Nanobody design against a bacterial stress protein

The target is a bacterial stress protein, or possibly one domain of it, and the binder is a nanobody (VHH) of 121 residues. The site is a mostly helical surface in the target's C-terminal half, together with a short loop and parts of the neighbouring strands.

Target sequence: MVEHLVILKFKPGTTSEQLETFLESAWGLRDKIEGIVDLSAGANYTERSQGFTHGVCVRFTDKAALDHYLPHPAHVEVVENCIKPIVDDIIVIDYEF

Starting nanobody sequence: QVQLVESGGGLVQAGDSLRLSCAASGLTISDYVMGWFRQAPGREREFVASIYGDRAYIYGTDSVKGRFAISRDNAKNTMYLQMNSLKPEDTAVYYCAAVDGRGYYFSDGYWGQGTQVTVSS

Residues are numbered sequentially along each chain, not by an antibody scheme. Every structure and outcome here reflects how a predictive model sees the interface, and none comes from an experiment. Each candidate is built on the running best and compared with it. At first that is the starting nanobody, which the model cannot place reliably on the target.

Candidate 1. The edit is arginine in place of Tyr104, in the binder's CDR3. With the starting pose uncertain, the tyrosine has no known partners. Predicted affinity decreases. Trading the aromatic ring for a flexible positive side chain leaves the placement unresolved, so no contact explains the loss.

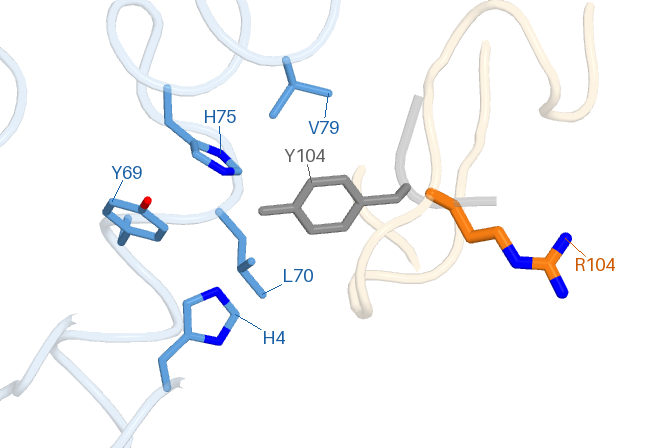
Arginine in place of binder Tyr104, near target His4, Leu70 and Val79, with the old side chain gray, the new one orange and the target's residues blue. In every panel, a dashed line is a polar contact in that particular model; the text counts only contacts that most of the models share.

Candidate 2. Three binder tyrosines, none with established contacts, change together: lysine in place of Tyr52 and valine in place of Tyr57 in CDR2, and glutamate in place of Tyr105 in CDR3. This candidate is less likely to bind, by the model. It removes much aromatic surface and adds charges, but its pose is also uncertain and no single edit can be blamed.

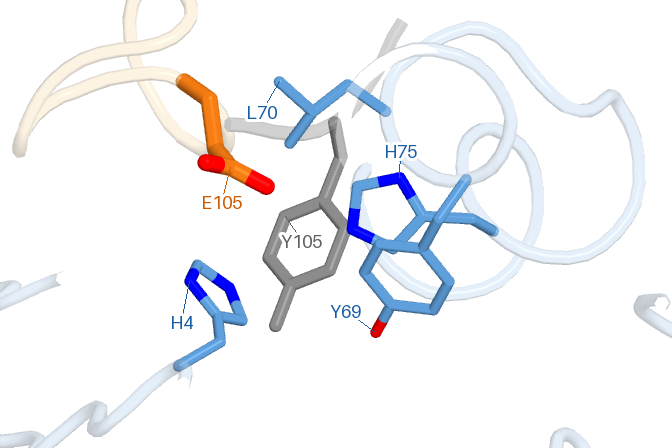
Glutamate in place of binder Tyr105, with target His4, Tyr69, Leu70 and His75.

Candidate 3. The binder takes threonine in place of Val33 in CDR1, with threonine in place of Ser50 and leucine in place of Ile51 in CDR2. What the old residues touch is unknown. The set is predicted to weaken binding. These modest changes of shape and polarity yield no dependable interface from which to read a cause.

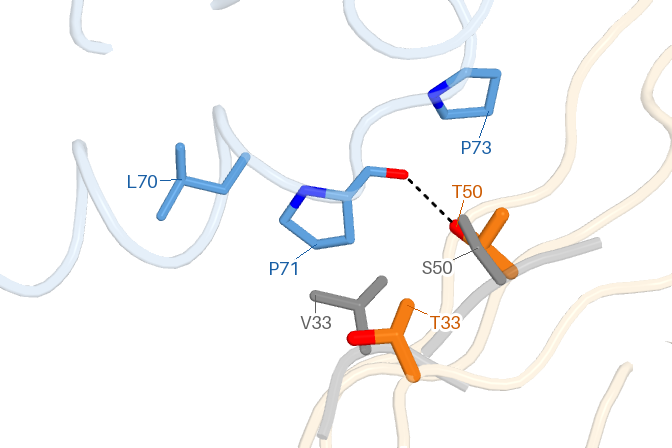
Threonines in place of binder Val33 and Ser50, with target Leu70, Pro71 and Pro73.

Candidate 4. The edits are leucine in place of Ile58 in CDR2, and glutamine in place of Tyr104 and glutamate in place of Asp108 in CDR3, all at binder positions without assigned partners. Predicted affinity is lower, and the pose stays unsettled. As in candidate 1, a polar side chain replaces the ring at 104, though here the other edits may contribute.

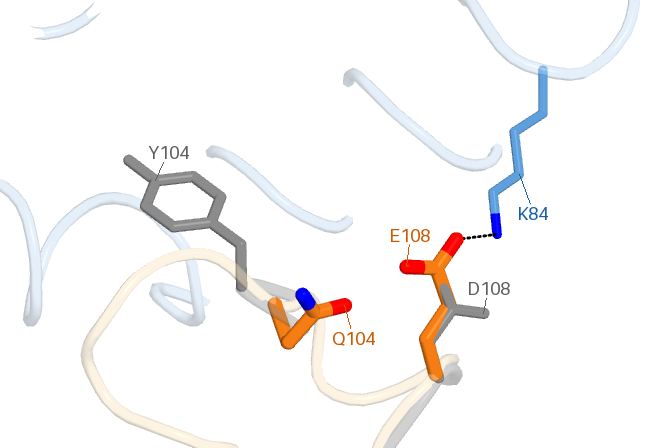
Glutamine in place of binder Tyr104 and glutamate in place of Asp108, with target Lys84.

Candidate 5. The binder's side chains grow, with leucine in place of Val33 and tryptophan in place of both Tyr57 and Tyr105. The originals have no trustworthy contacts. Together the edits are predicted to be deleterious. Extra hydrophobic bulk does not settle the nanobody on the target, and the reason for the decline is unclear.

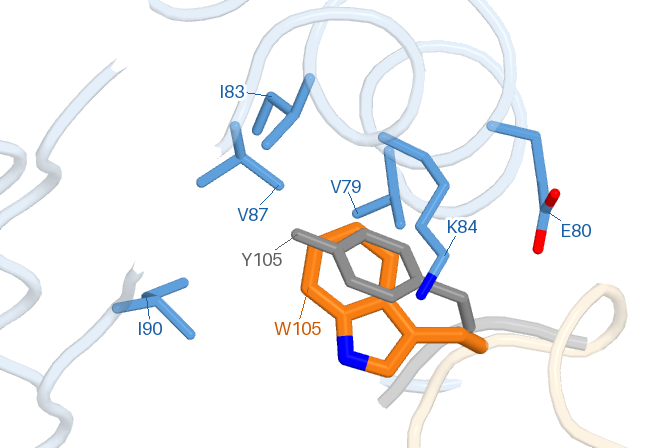
Tryptophan in place of binder Tyr105, with target Val79, Ile83, Lys84 and Val87.

Candidate 6. The only edit is leucine in place of Tyr57, a CDR2 residue whose partners are undetermined. Predicted affinity decreases. Leucine keeps hydrophobic character but lacks the flat ring and hydroxyl. Either could matter, although the placement is too doubtful to tell.

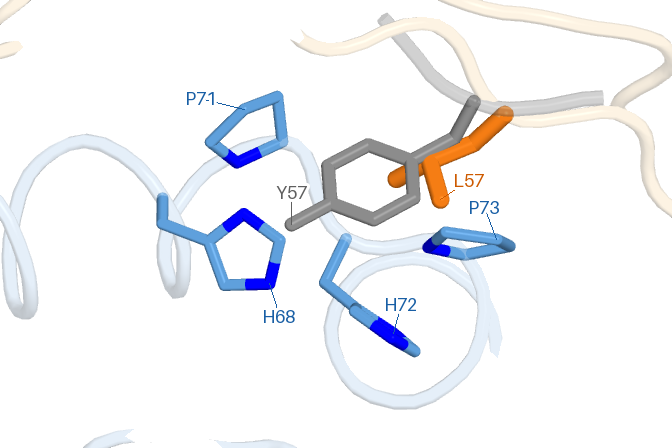
Leucine in place of binder Tyr57, with target His68, Pro71, His72 and Pro73.

Candidate 7. The same binder position, still without defined contacts, receives valine in place of Tyr57. By the model, this candidate is less likely to bind, and again no reliable pose emerges. Both aliphatic replacements trail tyrosine in this background, so the starting nanobody remains the running best.

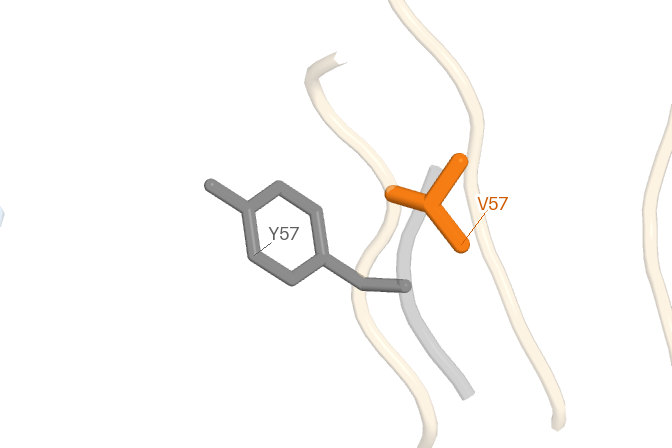
Valine in place of binder Tyr57, with no target residue close enough to be drawn.

Candidate 8. The edit is arginine in place of Gly101 in CDR3, where the binder has no side chain and no known contact. Predicted affinity increases, and the model now places the nanobody with confidence. Arg101 forms a salt bridge with the target's Asp67. The charge pair plausibly anchors the loop, and replacing glycine may also limit its flexibility. The edit is carried forward.

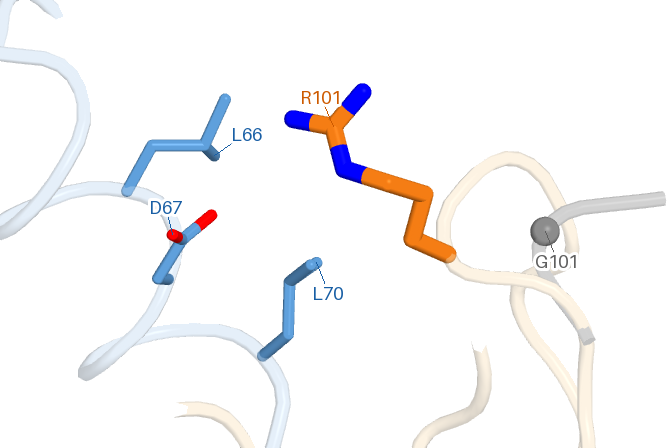
Arginine in place of binder Gly101, with target Leu66, Asp67 and Leu70.

Candidate 9. The binder takes phenylalanine in place of Tyr52, lysine in place of Tyr59 and asparagine in place of Tyr105. In the running best, Tyr52 lies against the target's Asp67, Leu70 and Pro71. Tyr59 meets target Pro73 and Glu77, hydrogen bonding to the latter, and Tyr105 covers target Val79, Ile83, Lys84 and Val87. Predicted affinity is far lower, and the defined pose disappears. A small polar asparagine may suit that largely hydrophobic patch poorly, but its effect cannot be separated from the others.

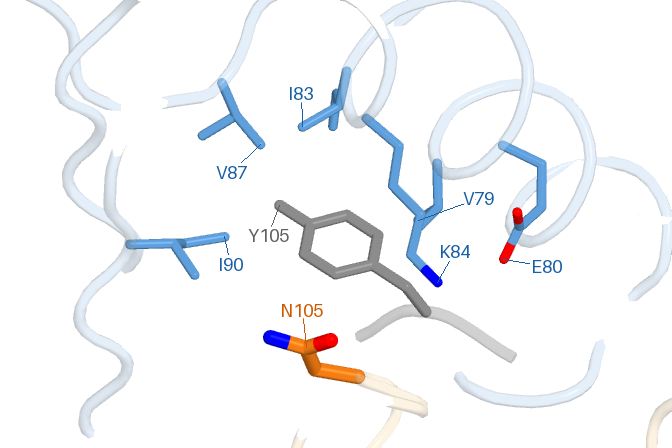
Asparagine in place of binder Tyr105, with target Val79, Ile83, Lys84 and Val87.

Candidate 10. The edit is tyrosine in place of Arg102, a CDR3 residue with no lasting hold on the target. It is predicted to weaken binding, and the placement becomes uncertain. Since the arginine has no stable partner to lose, the contacts do not explain this. An indirect effect on the loop is possible.

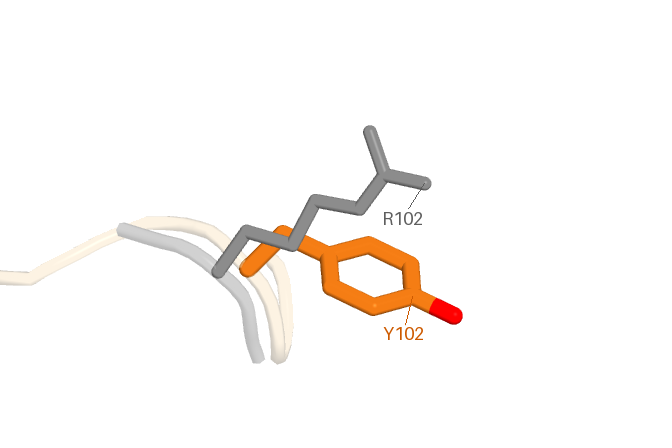
Tyrosine in place of binder Arg102, with no target residue close enough to be drawn.

Candidate 11. The binder takes phenylalanine in place of Tyr104, which rests on the target's strand residues His4, Ile90 and Val92. The edit is predicted to be about neutral. Phenylalanine keeps the contacts with Ile90 and Val92 and loses His4, suggesting that the ring matters here and the hydroxyl adds little. The running best is unchanged.

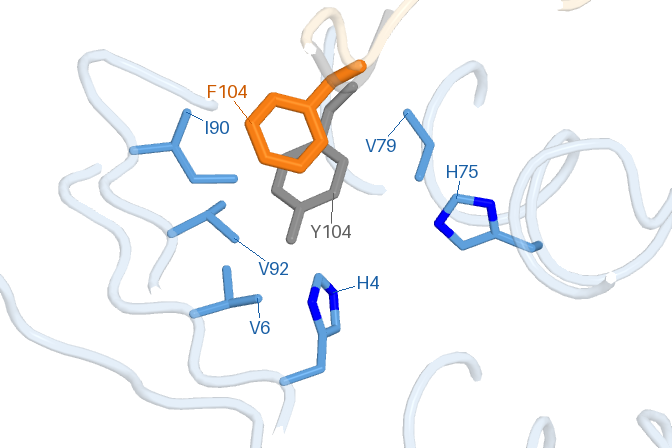
Phenylalanine in place of binder Tyr104, with target His4, Ile90 and Val92.

Candidate 12. The edit is isoleucine in place of Val33, the CDR1 residue that touches the target's Leu70 and Pro71. Predicted affinity is higher. Isoleucine meets the same residues, while binder Tyr52 loses contact with Leu70. The extra carbon probably fills this nonpolar spot better while preserving valine's branched shape. Ile33 joins the running best.

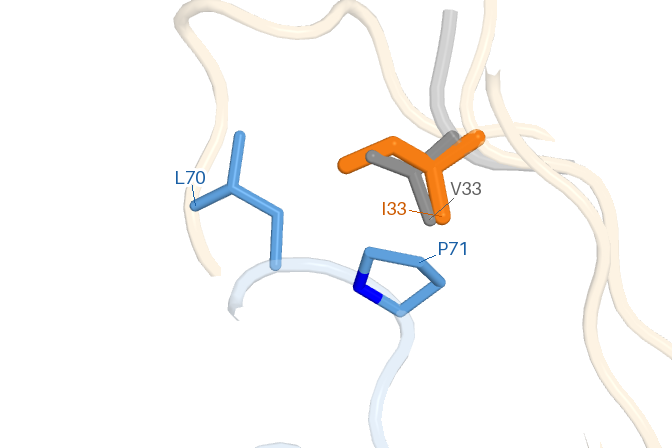
Isoleucine in place of binder Val33, with target Leu70 and Pro71.

Candidate 13. CDR2 receives alanine in place of Ser50, tyrosine in place of Asp54 and aspartate in place of Tyr57. Ser50 touches the target's Pro71 and hydrogen bonds to its backbone, and Asp54 hydrogen bonds to target His68. Tyr57 bonds to the His68 backbone and lies along target Pro71, His72 and Pro73. Predicted affinity is essentially unchanged.

Ala50 still touches Pro71, and Asp57 contacts and hydrogen bonds to His68. Tyr54 reaches target Lys63 and Ala64 and makes a backbone hydrogen bond to Asp67. Elsewhere, binder Arg55 gains target Ala64 and Asp67, Tyr52 trades Pro71 for Leu70, Ile33 loses Leu70, and Phe47 loses Val76. Gains and losses seem to cancel, and the edits are not kept.

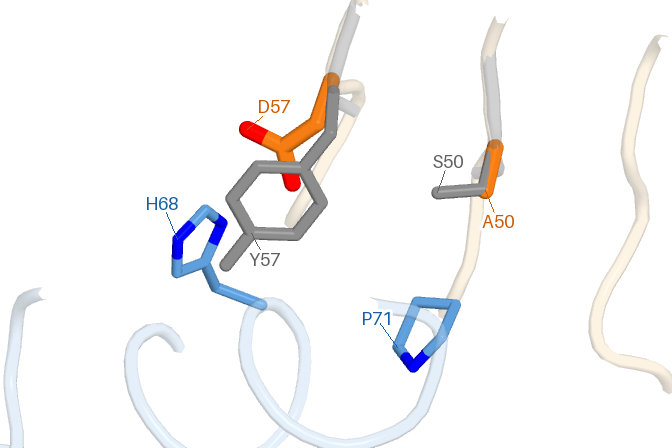
Aspartate in place of binder Tyr57 and alanine in place of Ser50, with target His68 and Pro71.

Candidate 14. The edit is glutamate in place of Asp108, the CDR3 residue that forms a salt bridge with the target's Lys84. The change is predicted to be deleterious. Glutamate keeps the bridge and also rests against the lysine, so lost contacts are not the explanation. The longer side chain may cost more to hold in position.

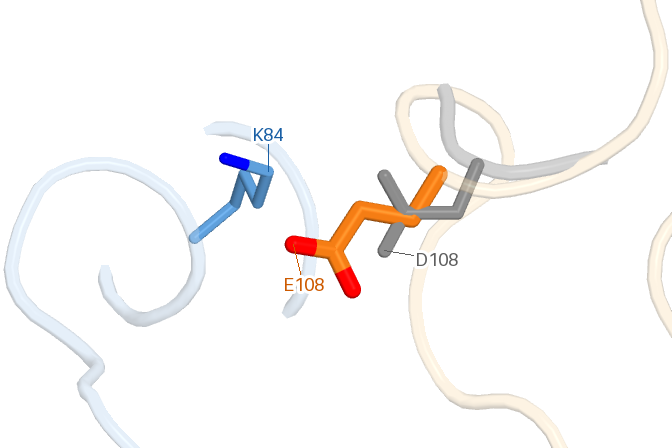
Glutamate in place of binder Asp108, with target Lys84.

Candidate 15. The binder takes valine in place of Tyr105, whose ring spans the target's Val79, Ile83, Lys84 and Val87. Predicted affinity decreases sharply. Valine reaches only Val79 and Lys84. Binder Tyr104 leaves target Ile90 and gains Leu70 and His75, while Asp108 settles against Lys84. In this background, the rearrangement apparently fails to make up for the missing ring.

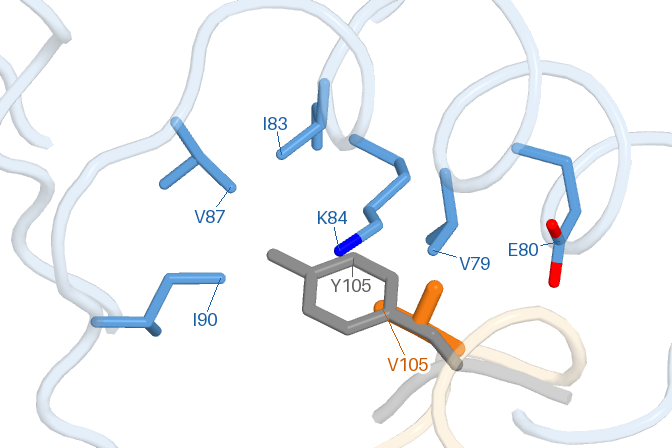
Valine in place of binder Tyr105, with target Val79, Ile83, Lys84 and Val87.

Candidate 16. The edit is asparagine in place of Tyr59, the CDR2 residue that contacts the target's Pro73 and Glu77 and hydrogen bonds to the glutamate. This candidate is more likely to bind, by the model. Asn59 only grazes Pro73, so added contact cannot account for the gain. A smaller polar residue may let the surrounding surface seat more easily. It is carried forward.

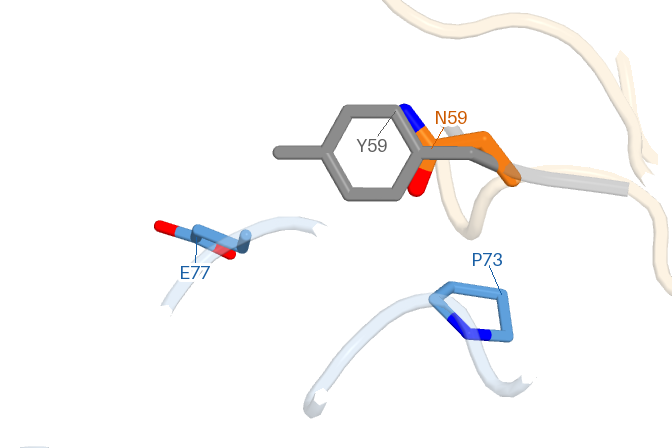
Asparagine in place of binder Tyr59, with target Pro73 and Glu77.

Candidate 17. The edits are phenylalanine in place of Tyr52, arginine in place of Gly103 and valine in place of Tyr105. Tyr52 touches the target's Asp67 and Pro71, Gly103 has no consistent partner, and Tyr105 meets target Val79, Ile83 and Lys84. The combination is predicted to strengthen binding, and all three are kept.

Phe52 preserves the tyrosine's contacts, Arg103 finds no regular partner, and Val105 retains Val79 and Lys84. Binder Tyr104 again trades target Ile90 for Leu70, and Ser107 comes against Lys84. Valine alone was predicted to be very costly in candidate 15, so its effect seems to depend on the accompanying edits or on Asn59. No single edit can take the credit.

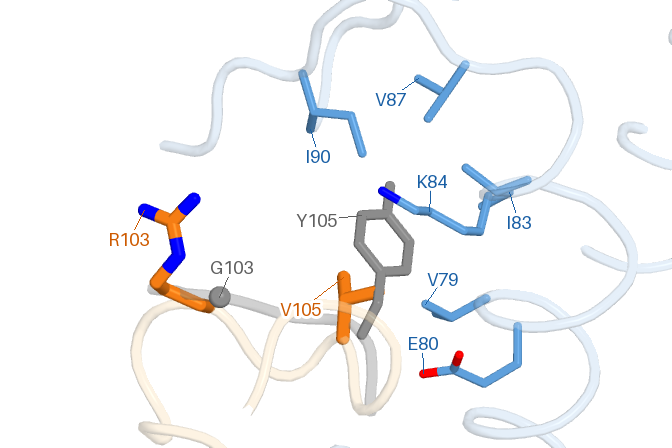
Valine in place of binder Tyr105 and arginine in place of Gly103, with target Val79, Ile83 and Lys84.

Candidate 18. CDR3 takes leucine in place of Asp100, tyrosine in place of Arg102 and phenylalanine in place of Tyr104. Neither Asp100 nor Arg102 engages the target consistently, while Tyr104 now sits among target His4, Leu70, His75 and Val79. Predicted affinity increases, and this becomes the running best.

Leu100 makes no persistent contact. Tyr102 hydrogen bonds to target Asp67 and lies against it and Leu70, while Arg101 loses its salt bridge. Phe104 contacts target Leu70, His75, Val79 and Val92. Tyr102 may be taking over the hold on Asp67, but on its own it lowered predicted affinity in candidate 10, and Phe104 was neutral in candidate 11. The gain likely depends on the altered loop as a whole.

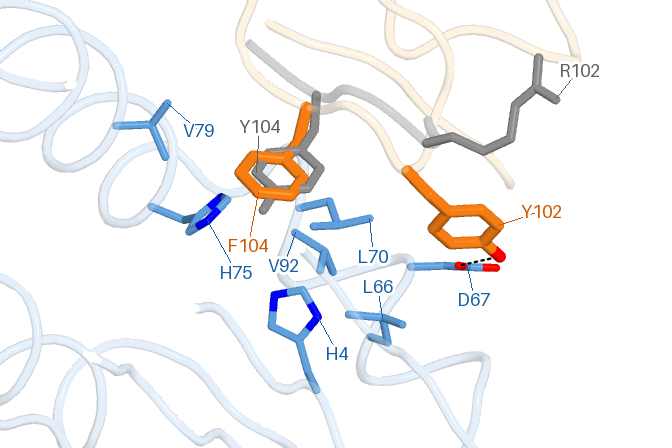
Phenylalanine in place of binder Tyr104 and tyrosine in place of Arg102, with target Asp67, Leu70, His75, Val79 and Val92.

Candidate 19. The binder takes tyrosine in place of Ile33, lysine in place of Ser50 and histidine in place of Arg101. Ile33 touches the target's Leu70 and Pro71, Ser50 contacts Pro71 and hydrogen bonds to its backbone, and Arg101 now just brushes Leu70. Predicted affinity is much lower, and the model can no longer settle on a pose. Larger side chains at 33 and 50 may crowd Pro71, though none of the edits is isolated. They are not kept.

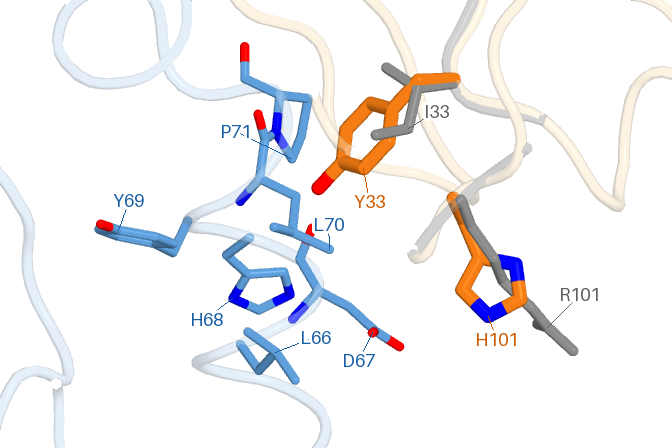
Tyrosine in place of binder Ile33 and histidine in place of Arg101, with target Asp67, Leu70 and Pro71.

The best design overall is candidate 18. It differs from the start by Ile33, Phe52, Asn59, Leu100, Arg101, Tyr102, Arg103, Phe104 and Val105. Its predicted affinity is far higher than the starting nanobody's, and its interface is modelled with confidence.

Final nanobody sequence: QVQLVESGGGLVQAGDSLRLSCAASGLTISDYIMGWFRQAPGREREFVASIFGDRAYINGTDSVKGRFAISRDNAKNTMYLQMNSLKPEDTAVYYCAAVLRYRFVFSDGYWGQGTQVTVSS

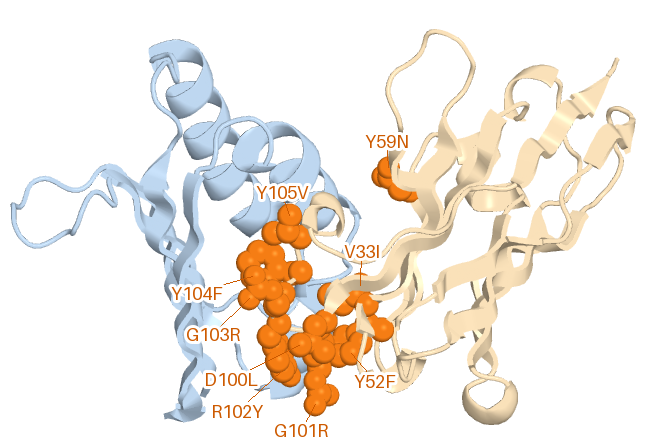
The whole final complex, with the target pale blue, the binder pale orange and the side chains that differ from the start as orange spheres.

Around the target's Leu70, Pro71 and Pro73, the predictions favor close nonpolar packing edged with hydrogen bonds. The binder supplies a branched hydrophobic Ile33, a small Ser50 bonded to the Pro71 backbone, and rings at 52 and 57, with framework Phe47 against target Pro73 and Val76. Binder Asp54, Arg55 and Tyr57 hydrogen bond to target His68. A compact polar residue is favored at 59, where the final asparagine touches target Pro73 and bonds to Glu77.

In CDR3, the predictions favor a partner for the target's Asp67, first Arg101 and finally Tyr102, and an aromatic ring at 104 against target Leu70, His75, Val79 and Val92. Binder Val105 covers target Val79 and Lys84, and Phe106 meets Val76. Phe106 and Ser107 hydrogen bond to target Glu80, and at 108 aspartate is preferred over glutamate opposite Lys84.

The predictions argue against enlarging 33 and 50 together, at least alongside the loss of Arg101. Less firmly, because the poses were uncertain, they disfavor polar replacements at 104 and aliphatic ones at 57. Valine at 105 and tyrosine at 102 are favored only in combination with other edits, so neither should be transferred to another binder on its own.